Designing a minibinder against a TIGR03067 domain-containing protein

A phenylalanine on a helix of the target is the most distinctive residue of this site. It sits next to a glutamate, with leucines, a valine and lysine-bearing loops nearby. The target is a TIGR03067 domain-containing protein from Planctomycetota, and the binder is a helical protein of 73 residues.

Target sequence: MQRFTYLFAFVIIFSIFASSTSAQEKDIEKISGTWILESGELGGKKLPQEFIASVSLIISGTSYSTKVGTLTDKGNLKFYPDSKPKGMDIIGTEGPNQGKTFPAIYEFSGNILMICYDLEGKKKPDAFKSTLGSQTFLAIYKREKK

Starting binder: SRKEILKELIKLIKQGDPEKVREYLKSAAKKAEEEGDEDEEIFVEYLMMFFDKFSDNNNPEAFVEFVEEILEQ

Backbone model:
């Protein structure tokens, strides 16, 4: 009885993974490219324009590279496009965020990419909003035109 | 002014004592608050956050370059 119960639960787990792989591959293809920061907001306070001009993001497959001036922050992205809002783990591997993981939400439409995450990395935000007094960072990027 | 803060910040960072940099930035934020200059207070708060991020990554030279780019705008 006990061994039969474990086998049944194991089968149910396998059926969950199939649909997310196809959606992830589509978002990886669409989100790849160079993104220029259009606005940023932390704890309800807008990032000054001087800082915005120095920030860019390159996404290549599941890899990212963020530049802040000459400082580079690199890592990997793990996509959860079936969650609502769409989820993403930002996994720092080089630079200021090395060894840190930030549960995030994302959405994109054509040439606009929104990413929202908590700087403490505790939990994924529920909405694309940087509430006053929070540690939530909301970034809006525009795709670089070539 | 923002330019005066950035110039002093570069000078202090080059002295190699991050606690003096933090003390200066805290003082600059407090002065902006007392003067009711919310935009300058927010500017300094972001400077403190970025300085801490670069300093924790042991890369103060990259922060100086970042500040120099802002100053030249």
């Amino acid at each position: 009885m006990q061994r039969f119960t474990y086998l049944f639960a194991f089968v149910i787990i396998f059926s969950i993974f199939a649909s997310s792989t196809s959606a992830q591959e589509k978002d990886i293809e669409k989100i790849s490219g160079t993104w220029i920061l259009e606005s940023g907001e932390l704890g309800g306070k807008k990032l000054p324009q001087e800082f915005i001009a120095s920030v860019s993001l390159i996404i290549s497959g599941t890899s990212y590279s963020t530049k802040v001036g000459t400082l580079t922050d690199k890592g990997n992205l793990k996509f959860y496009p079936d969650s609502k809002p769409k989820g993403m783990d930002i996994i720092g591997t080089e630079g200021p965020n090395q060894g840190k993981t930030f549960p995030a939400i994302y959405e994109f439409s054509g040439n606009i990419l929104m990413i929202c995450y908590d700087l403490e990395g505790k939990k994924k935000p529920d909405a694309f909003k940087s509430t006053l007094g929070s540690q939530t960072f909301l970034a809006i990027y525009k795709r670089e035109k070539k | 002014s923002r330019k005066e803060i950035l110039k002093e910040l570069i000078k202090l960072i080059k002295q190699g004592d991050p606690e003096k940099v933090r003390e200066y930035l805290k003082s600059a934020a407090k002065k902006a608050e007392e003067e009711g200059d919310e935009d300058e207070e927010i500017f300094v708060e972001y400077l403190m956050m970025f300085f801490d991020k670069f300093s924790d990554n042991n890369n103060p030279e990259a922060f100086v370059e970042f500040v120099e780019e802002i100053l030249e705008q």

All structures and outcomes here come from computation, and none from experiment. Each variant is made from the best design so far, called the baseline, and compared with it. The first baseline is the starting binder, which the model cannot place on the target with confidence. Residues belong to the binder unless identified as the target's.

1. What happens with glycine in place of Lys53 and methionine in place of Phe54, both in helix 3? Result: The variant is expected to be a weaker binder, and the baseline stays. Neither design has a reliable placement, so contacts offer no explanation. Glycine tends to loosen helices and methionine lacks a rigid ring, but the two effects cannot be separated.

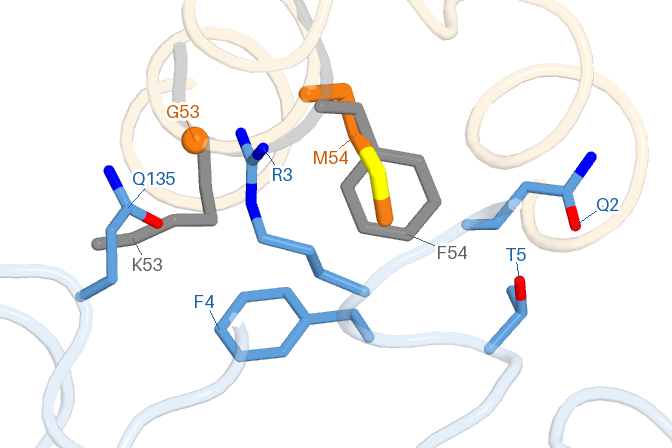
Glycine in place of Lys53 and methionine in place of Phe54, with the old binder laid onto the new pose near target Arg3, Phe4 and Gln135; old side chains are gray, new ones orange and target residues blue. Dashes in these pictures mark polar contacts in a single prediction; only those that persist from model to model count as bonds in the text.

2. How does glutamine in place of Phe50, in helix 3, fare? Result: This substitution is predicted to destabilize the complex and is dropped. The binding mode is uncertain before and after. Trading an aromatic ring for a polar amide may remove surface that the binder could bury.

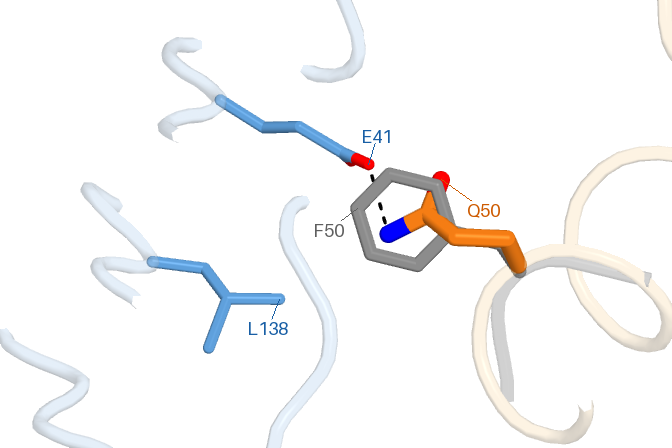
Glutamine in place of Phe50, with the old binder laid onto the new pose near target Glu41 and Leu138.

3. What does tyrosine in place of Phe43 do in helix 3? Result: Predicted binding is about unchanged, so the baseline remains. The variant does settle into a defined position, with Tyr43 resting against the target's Pro48, Glu50 and Phe51 and hydrogen bonding to that glutamate. The added hydroxyl seems tolerated, without a clear benefit.

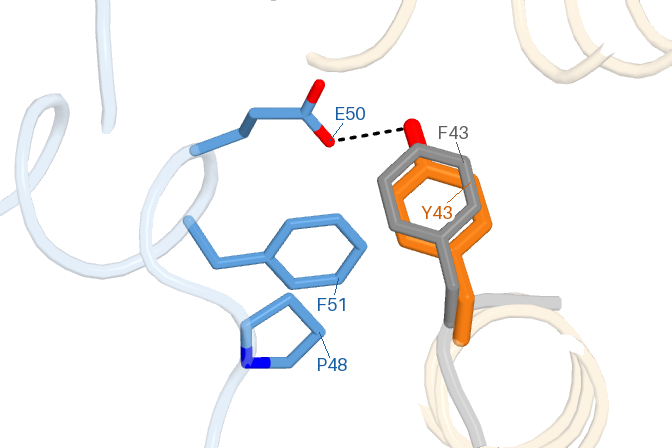
Tyrosine in place of Phe43, shown with target Pro48, Glu50 and Phe51.

4. What about isoleucine in place of Arg2, in helix 1, with methionine in place of Phe43? Result: A weaker binder is expected, and neither substitution is kept. The pair removes a positive charge and an aromatic ring. With no dependable pose for either design, it is unclear which loss matters.

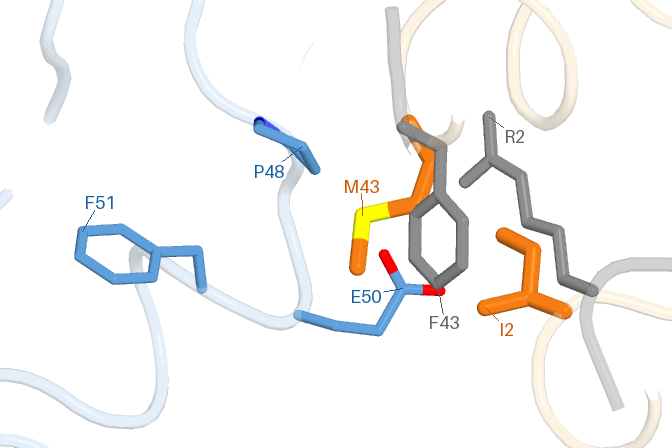
Isoleucine in place of Arg2 and methionine in place of Phe43, shown with target Pro48, Glu50 and Phe51.

5. What follows from glycine in place of Ala62, in helix 4? Result: The substitution is predicted to stabilize the complex, and this variant becomes the baseline. The binder now docks in a defined way, with Gly62 just grazing the target's Thr70. So light a contact explains little by itself, but losing the methyl group may let the binder settle closer to that target loop.

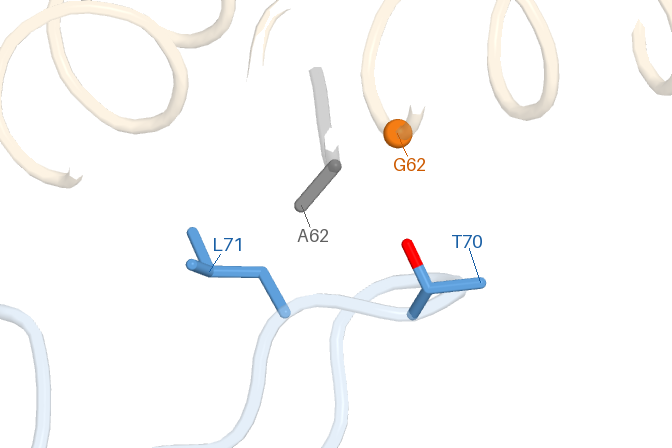
Glycine in place of Ala62, shown with target Thr70 and Leu71.

6. How does the design respond to leucine in place of Phe66, in helix 4? Result: It is expected to be a stronger binder, and Leu66 is carried forward. Phe66 lies against the target's Phe51, Ser54 and Val68, whereas leucine meets only Phe51. The smaller side chain may fit this hydrophobic spot with less crowding, even though it touches less of the target.

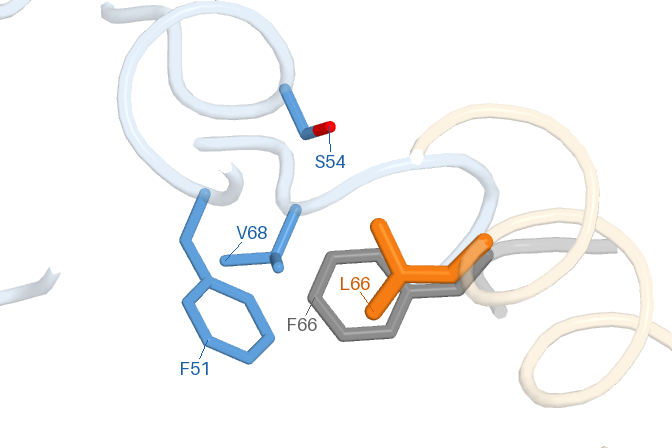
Leucine in place of Phe66, shown with target Phe51, Ser54 and Val68.

7. What is the effect of serine in place of Gly62? Result: It is predicted to destabilize the complex severely, so glycine stays. Where glycine skims the target's Thr70, serine presses on the target's Leu71, and the interface rearranges. Arg2 leaves target Glu50, Asn57 leaves target Leu71, and Asn59 loses its hydrogen bond to target Thr70. New hydrogen bonds form from Lys53 to target Asn97 and from Glu65 to target Thr70, but apparently do not compensate. Since glycine outperforms both alanine and serine, there is probably little room here.

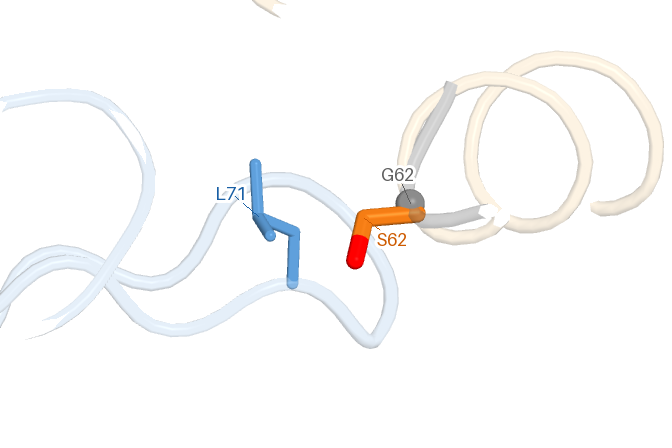
Serine in place of Gly62, with the old binder laid onto the new pose near target Leu71.

8. What comes of tryptophan in place of Tyr46 and phenylalanine in place of Met49, both in helix 3? Result: Together they are predicted to stabilize the complex, and both enter the baseline. Tyr46 lies against the target's Lys46, Leu47, Pro48 and Phe51 and hydrogen bonds to the backbone of target Leu42 and Lys45. Tryptophan covers the same patch, adds packing on target Leu42 and bonds instead to the backbone of target Lys46. Phe49 also packs against that leucine, which methionine hardly reaches, while Asn57 loses touch with target Pro96. Fuller burial of the leucine is a plausible reason, though neither substitution can be credited alone.

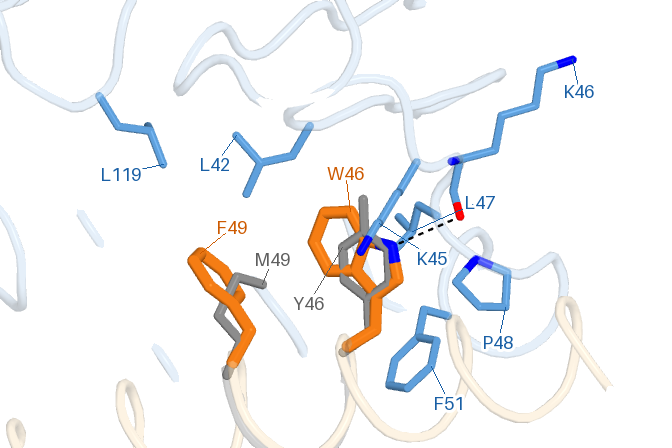
Tryptophan in place of Tyr46 and phenylalanine in place of Met49, shown with target Leu42, Lys45, Lys46, Leu47, Pro48 and Phe51.

9. How does histidine in place of the binder's Leu47, in helix 3, perform? Result: The variant is expected to be a much weaker binder and is set aside. Both side chains contact the target's Phe51, but with histidine, Phe43 comes away from target Pro48 and Phe51, and Gln73 loses its hydrogen bond to the backbone of target Glu50. A flat, polar ring probably fits poorly where leucine sits and disturbs its neighbours.

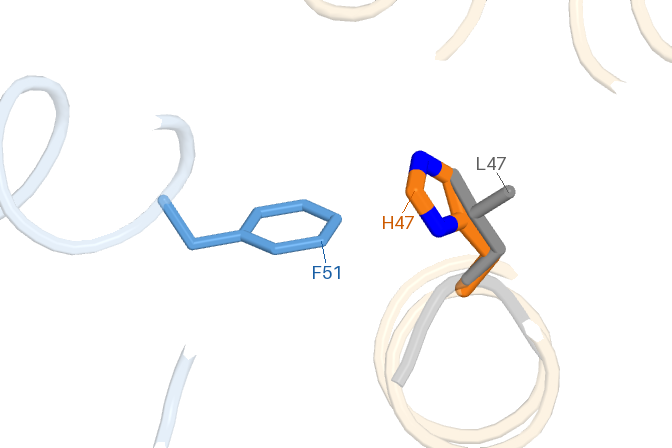
Histidine in place of Leu47, shown with target Phe51.

10. What happens with methionine in place of both Phe49 and Phe54? Result: A large destabilization of the complex is predicted, and both phenylalanines stay. In the baseline, Phe49 covers the target's Leu42 and Phe54 its Val68 and Leu71. The variant can no longer be placed reliably. Flexible chains may be poor replacements for these rings, although the share of each is unknown.

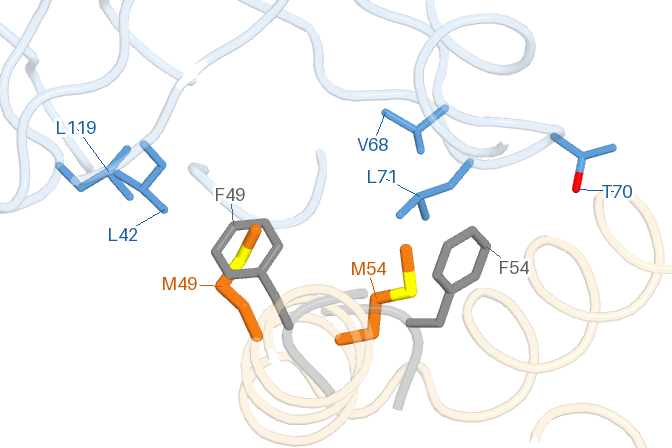
Methionine in place of Phe49 and Phe54, shown with target Leu42, Val68 and Leu71.

11. What about alanine in place of Phe50 with arginine in place of Lys53? Result: This is expected to be a far weaker binder, leaving the baseline as it is. Phe50 nestles among the target's Leu47, Phe51 and Val68, while Lys53 only brushes target Leu71. After the change, the binding mode becomes uncertain. Losing the ring is the likelier cause, given the glutamine result in variant 2, but arginine may contribute.

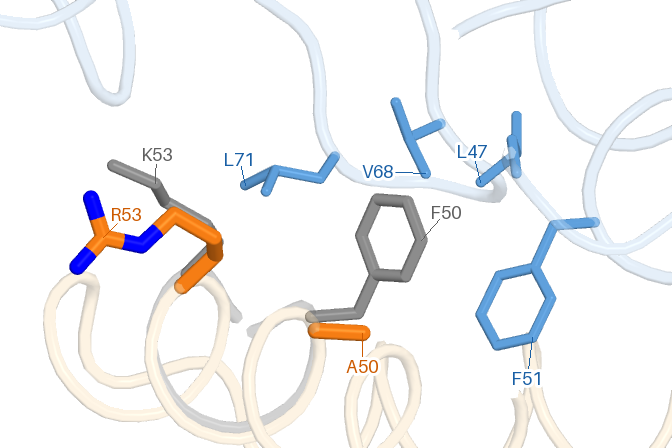
Alanine in place of Phe50 and arginine in place of Lys53, shown with target Leu47, Phe51, Val68 and Leu71.

12. What does leucine in place of Phe43 do? Result: It is predicted to destabilize the complex, so Phe43 is retained. Leucine still meets the target's Pro48 and Phe51 but no longer reaches its Glu50. Elsewhere, Trp46 gains contact with target Phe137 and Phe49 with target Leu119, while Lys53 nears the like-charged target Lys100. As tyrosine is tolerated in variant 3, this spot seems to prefer a broad aromatic face.

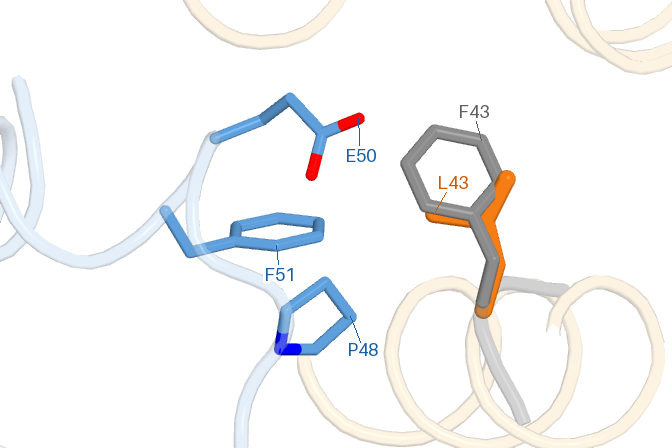
Leucine in place of Phe43, shown with target Pro48, Glu50 and Phe51.

13. How does lysine in place of Arg2 fare? Result: A stronger binder is expected, and the variant takes over as baseline. Either residue forms a salt bridge with the target's Glu50. Asn57 regains contact with target Pro96, and Lys53 moves close to target Lys100. The pose may shift favorably, but the contacts do not clearly account for the gain.

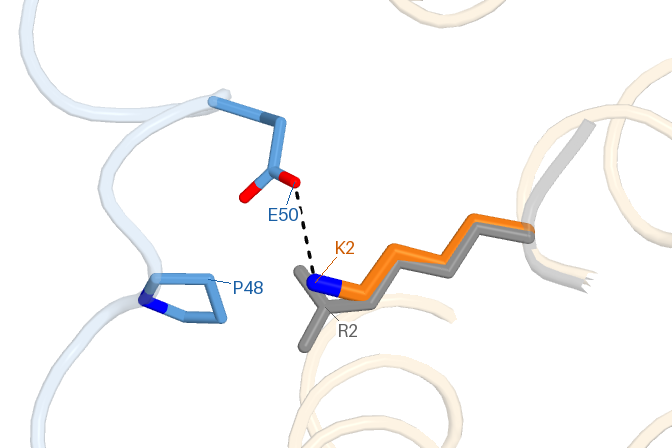
Lysine in place of Arg2, shown with target Pro48 and Glu50.

14. What is the effect of tyrosine in place of Phe54? Result: The substitution is predicted to destabilize the complex greatly and is not kept. Tyrosine preserves the packing on the target's Leu71 and adds hydrogen bonds to the backbone of target Val68, Thr70 and Leu71, while Asn57 slips off target Pro96. The new bonds may not repay the cost of stripping water from the hydroxyl and making room for it.

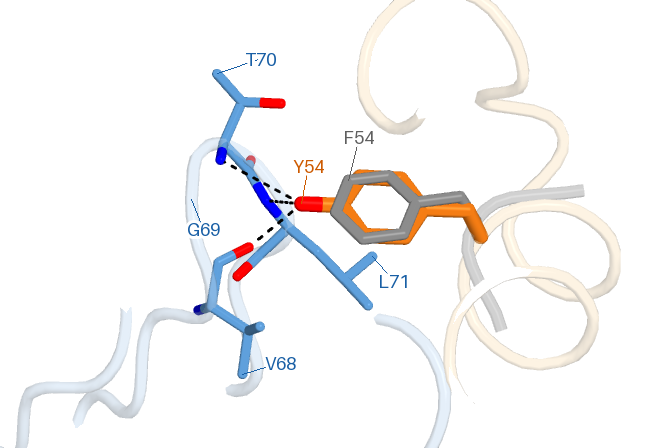
Tyrosine in place of Phe54, shown with target Val68, Gly69, Thr70 and Leu71.

15. What follows from glutamine in place of Lys53? Result: This variant is expected to be a stronger binder and becomes the baseline. Lys53 holds its positive charge near the target's Lys100, whereas neutral glutamine lightly touches target Leu71 and Pro96. Relief of that repulsion is the likely benefit, and glutamine, unlike the glycine in variant 1, suits a helix.

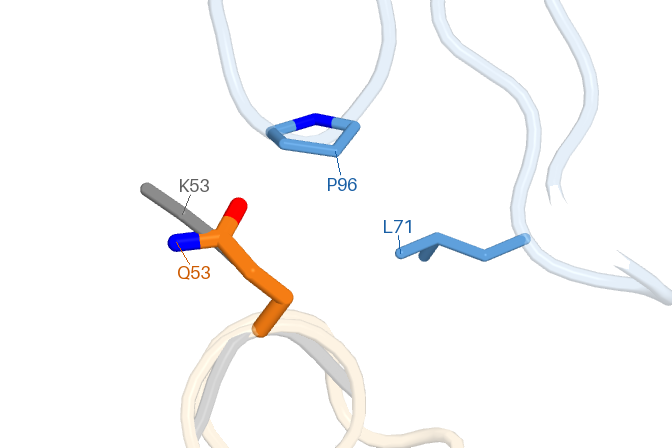
Glutamine in place of Lys53, shown with target Leu71 and Pro96.

16. How does the design respond to tyrosine in place of the binder's Leu47? Result: A much weaker binder is expected, so leucine stays. Tyrosine keeps the contact with the target's Phe51 and adds a hydrogen bond to its Glu50. However, Lys2 loses its salt bridge to that glutamate, and Phe43 parts from target Pro48 and Glu50. As with histidine, a polar ring here appears to displace useful neighbours.

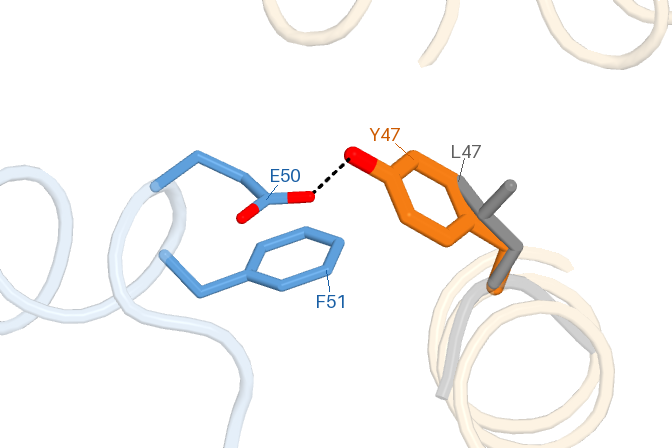
Tyrosine in place of Leu47, shown with target Glu50 and Phe51.

17. What does histidine in place of Ile70 do in helix 4? Result: It is predicted to destabilize the complex sharply, and Ile70 remains. Both residues lie against the target's Glu50 and Phe51, and histidine also hydrogen bonds to the glutamate's backbone. Gln73 loses its own bond to that backbone, Asn59 loses its bond to the backbone of target Thr70, and Trp46 leaves target Phe51. A branched hydrophobic side chain seems to hold this arrangement together better.

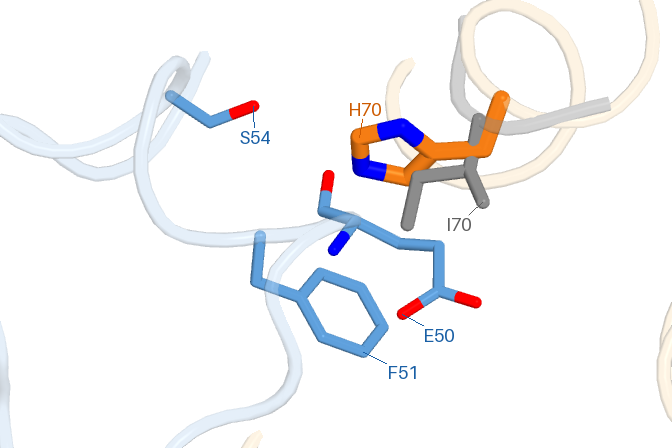
Histidine in place of Ile70, shown with target Glu50, Phe51 and Ser54.

18. What comes of valine in place of Phe49 with tyrosine in place of Phe50? Result: The variant is expected to be a far weaker binder, and neither substitution is adopted. Valine gives up the packing on the target's Leu42 and finds no lasting partner. Tyr50 keeps the contacts with target Leu47, Phe51 and Val68 but brings a hydroxyl into nonpolar surroundings, and Asn59 loses its bond to the backbone of target Thr70. Either substitution, or both, could be responsible.

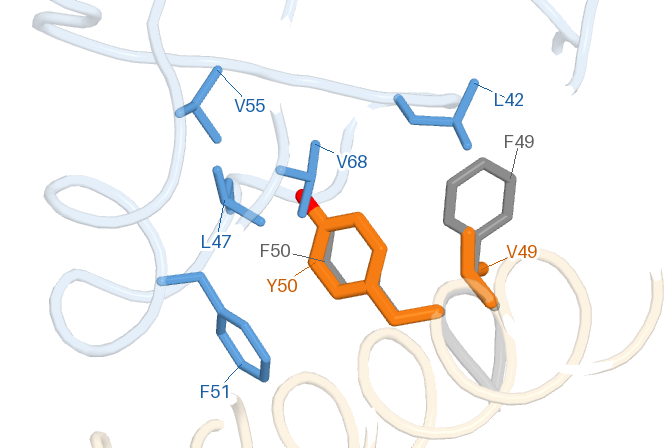
Valine in place of Phe49 and tyrosine in place of Phe50, shown with target Leu42, Leu47, Phe51 and Val68.

The best design overall is variant 15, which carries Lys2, Trp46, Phe49, Gln53, Gly62 and Leu66. It is expected to be a far stronger binder than the starting design, and its interface is modelled with confidence.

Final binder: SKKEILKELIKLIKQGDPEKVREYLKSAAKKAEEEGDEDEEIFVEWLMFFFDQFSDNNNPEGFVELVEEILEQ

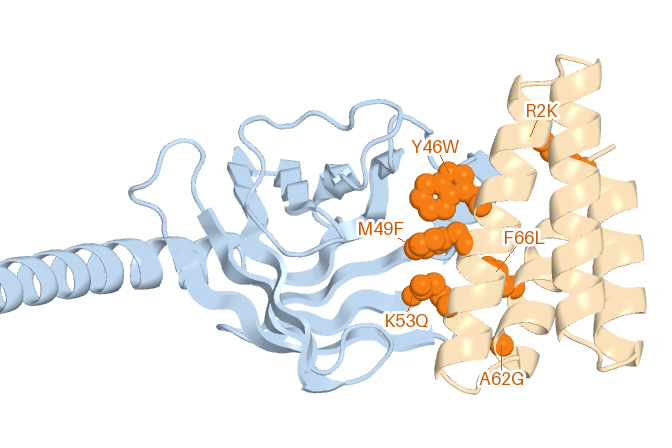
The whole final complex, with the target pale blue, the binder pale orange and side chains that differ from the start as orange spheres.

For this target, the predictions favor a hydrophobic cluster around its Phe51, supplied by the binder's Phe43, Trp46, Leu47, Phe50, Leu66 and Ile70. Aromatic rings suit positions 43, 46 and 50, and branched aliphatic side chains suit 47, 66 and 70. On the flanks, Phe49 covers target Leu42 and Phe54 covers target Leu71, although Trp46 and Phe49 are supported only as a pair.

Around this core, the modelled complex has salt bridges from Lys2 to target Glu50 and from Glu45 to target Lys45. Asn59 hydrogen bonds to target Thr70, and Gln73 to the backbone of target Glu50. Position 62 does best with glycine, and position 53, near target Lys100, with neutral glutamine.

The predictions argue against a side chain at 62, a positive charge at 53, giving up the rings at 43 and 50, and polar rings at 47, 54 or 70. Those polar rings often make new hydrogen bonds, yet each costs existing contacts and is predicted to weaken binding greatly.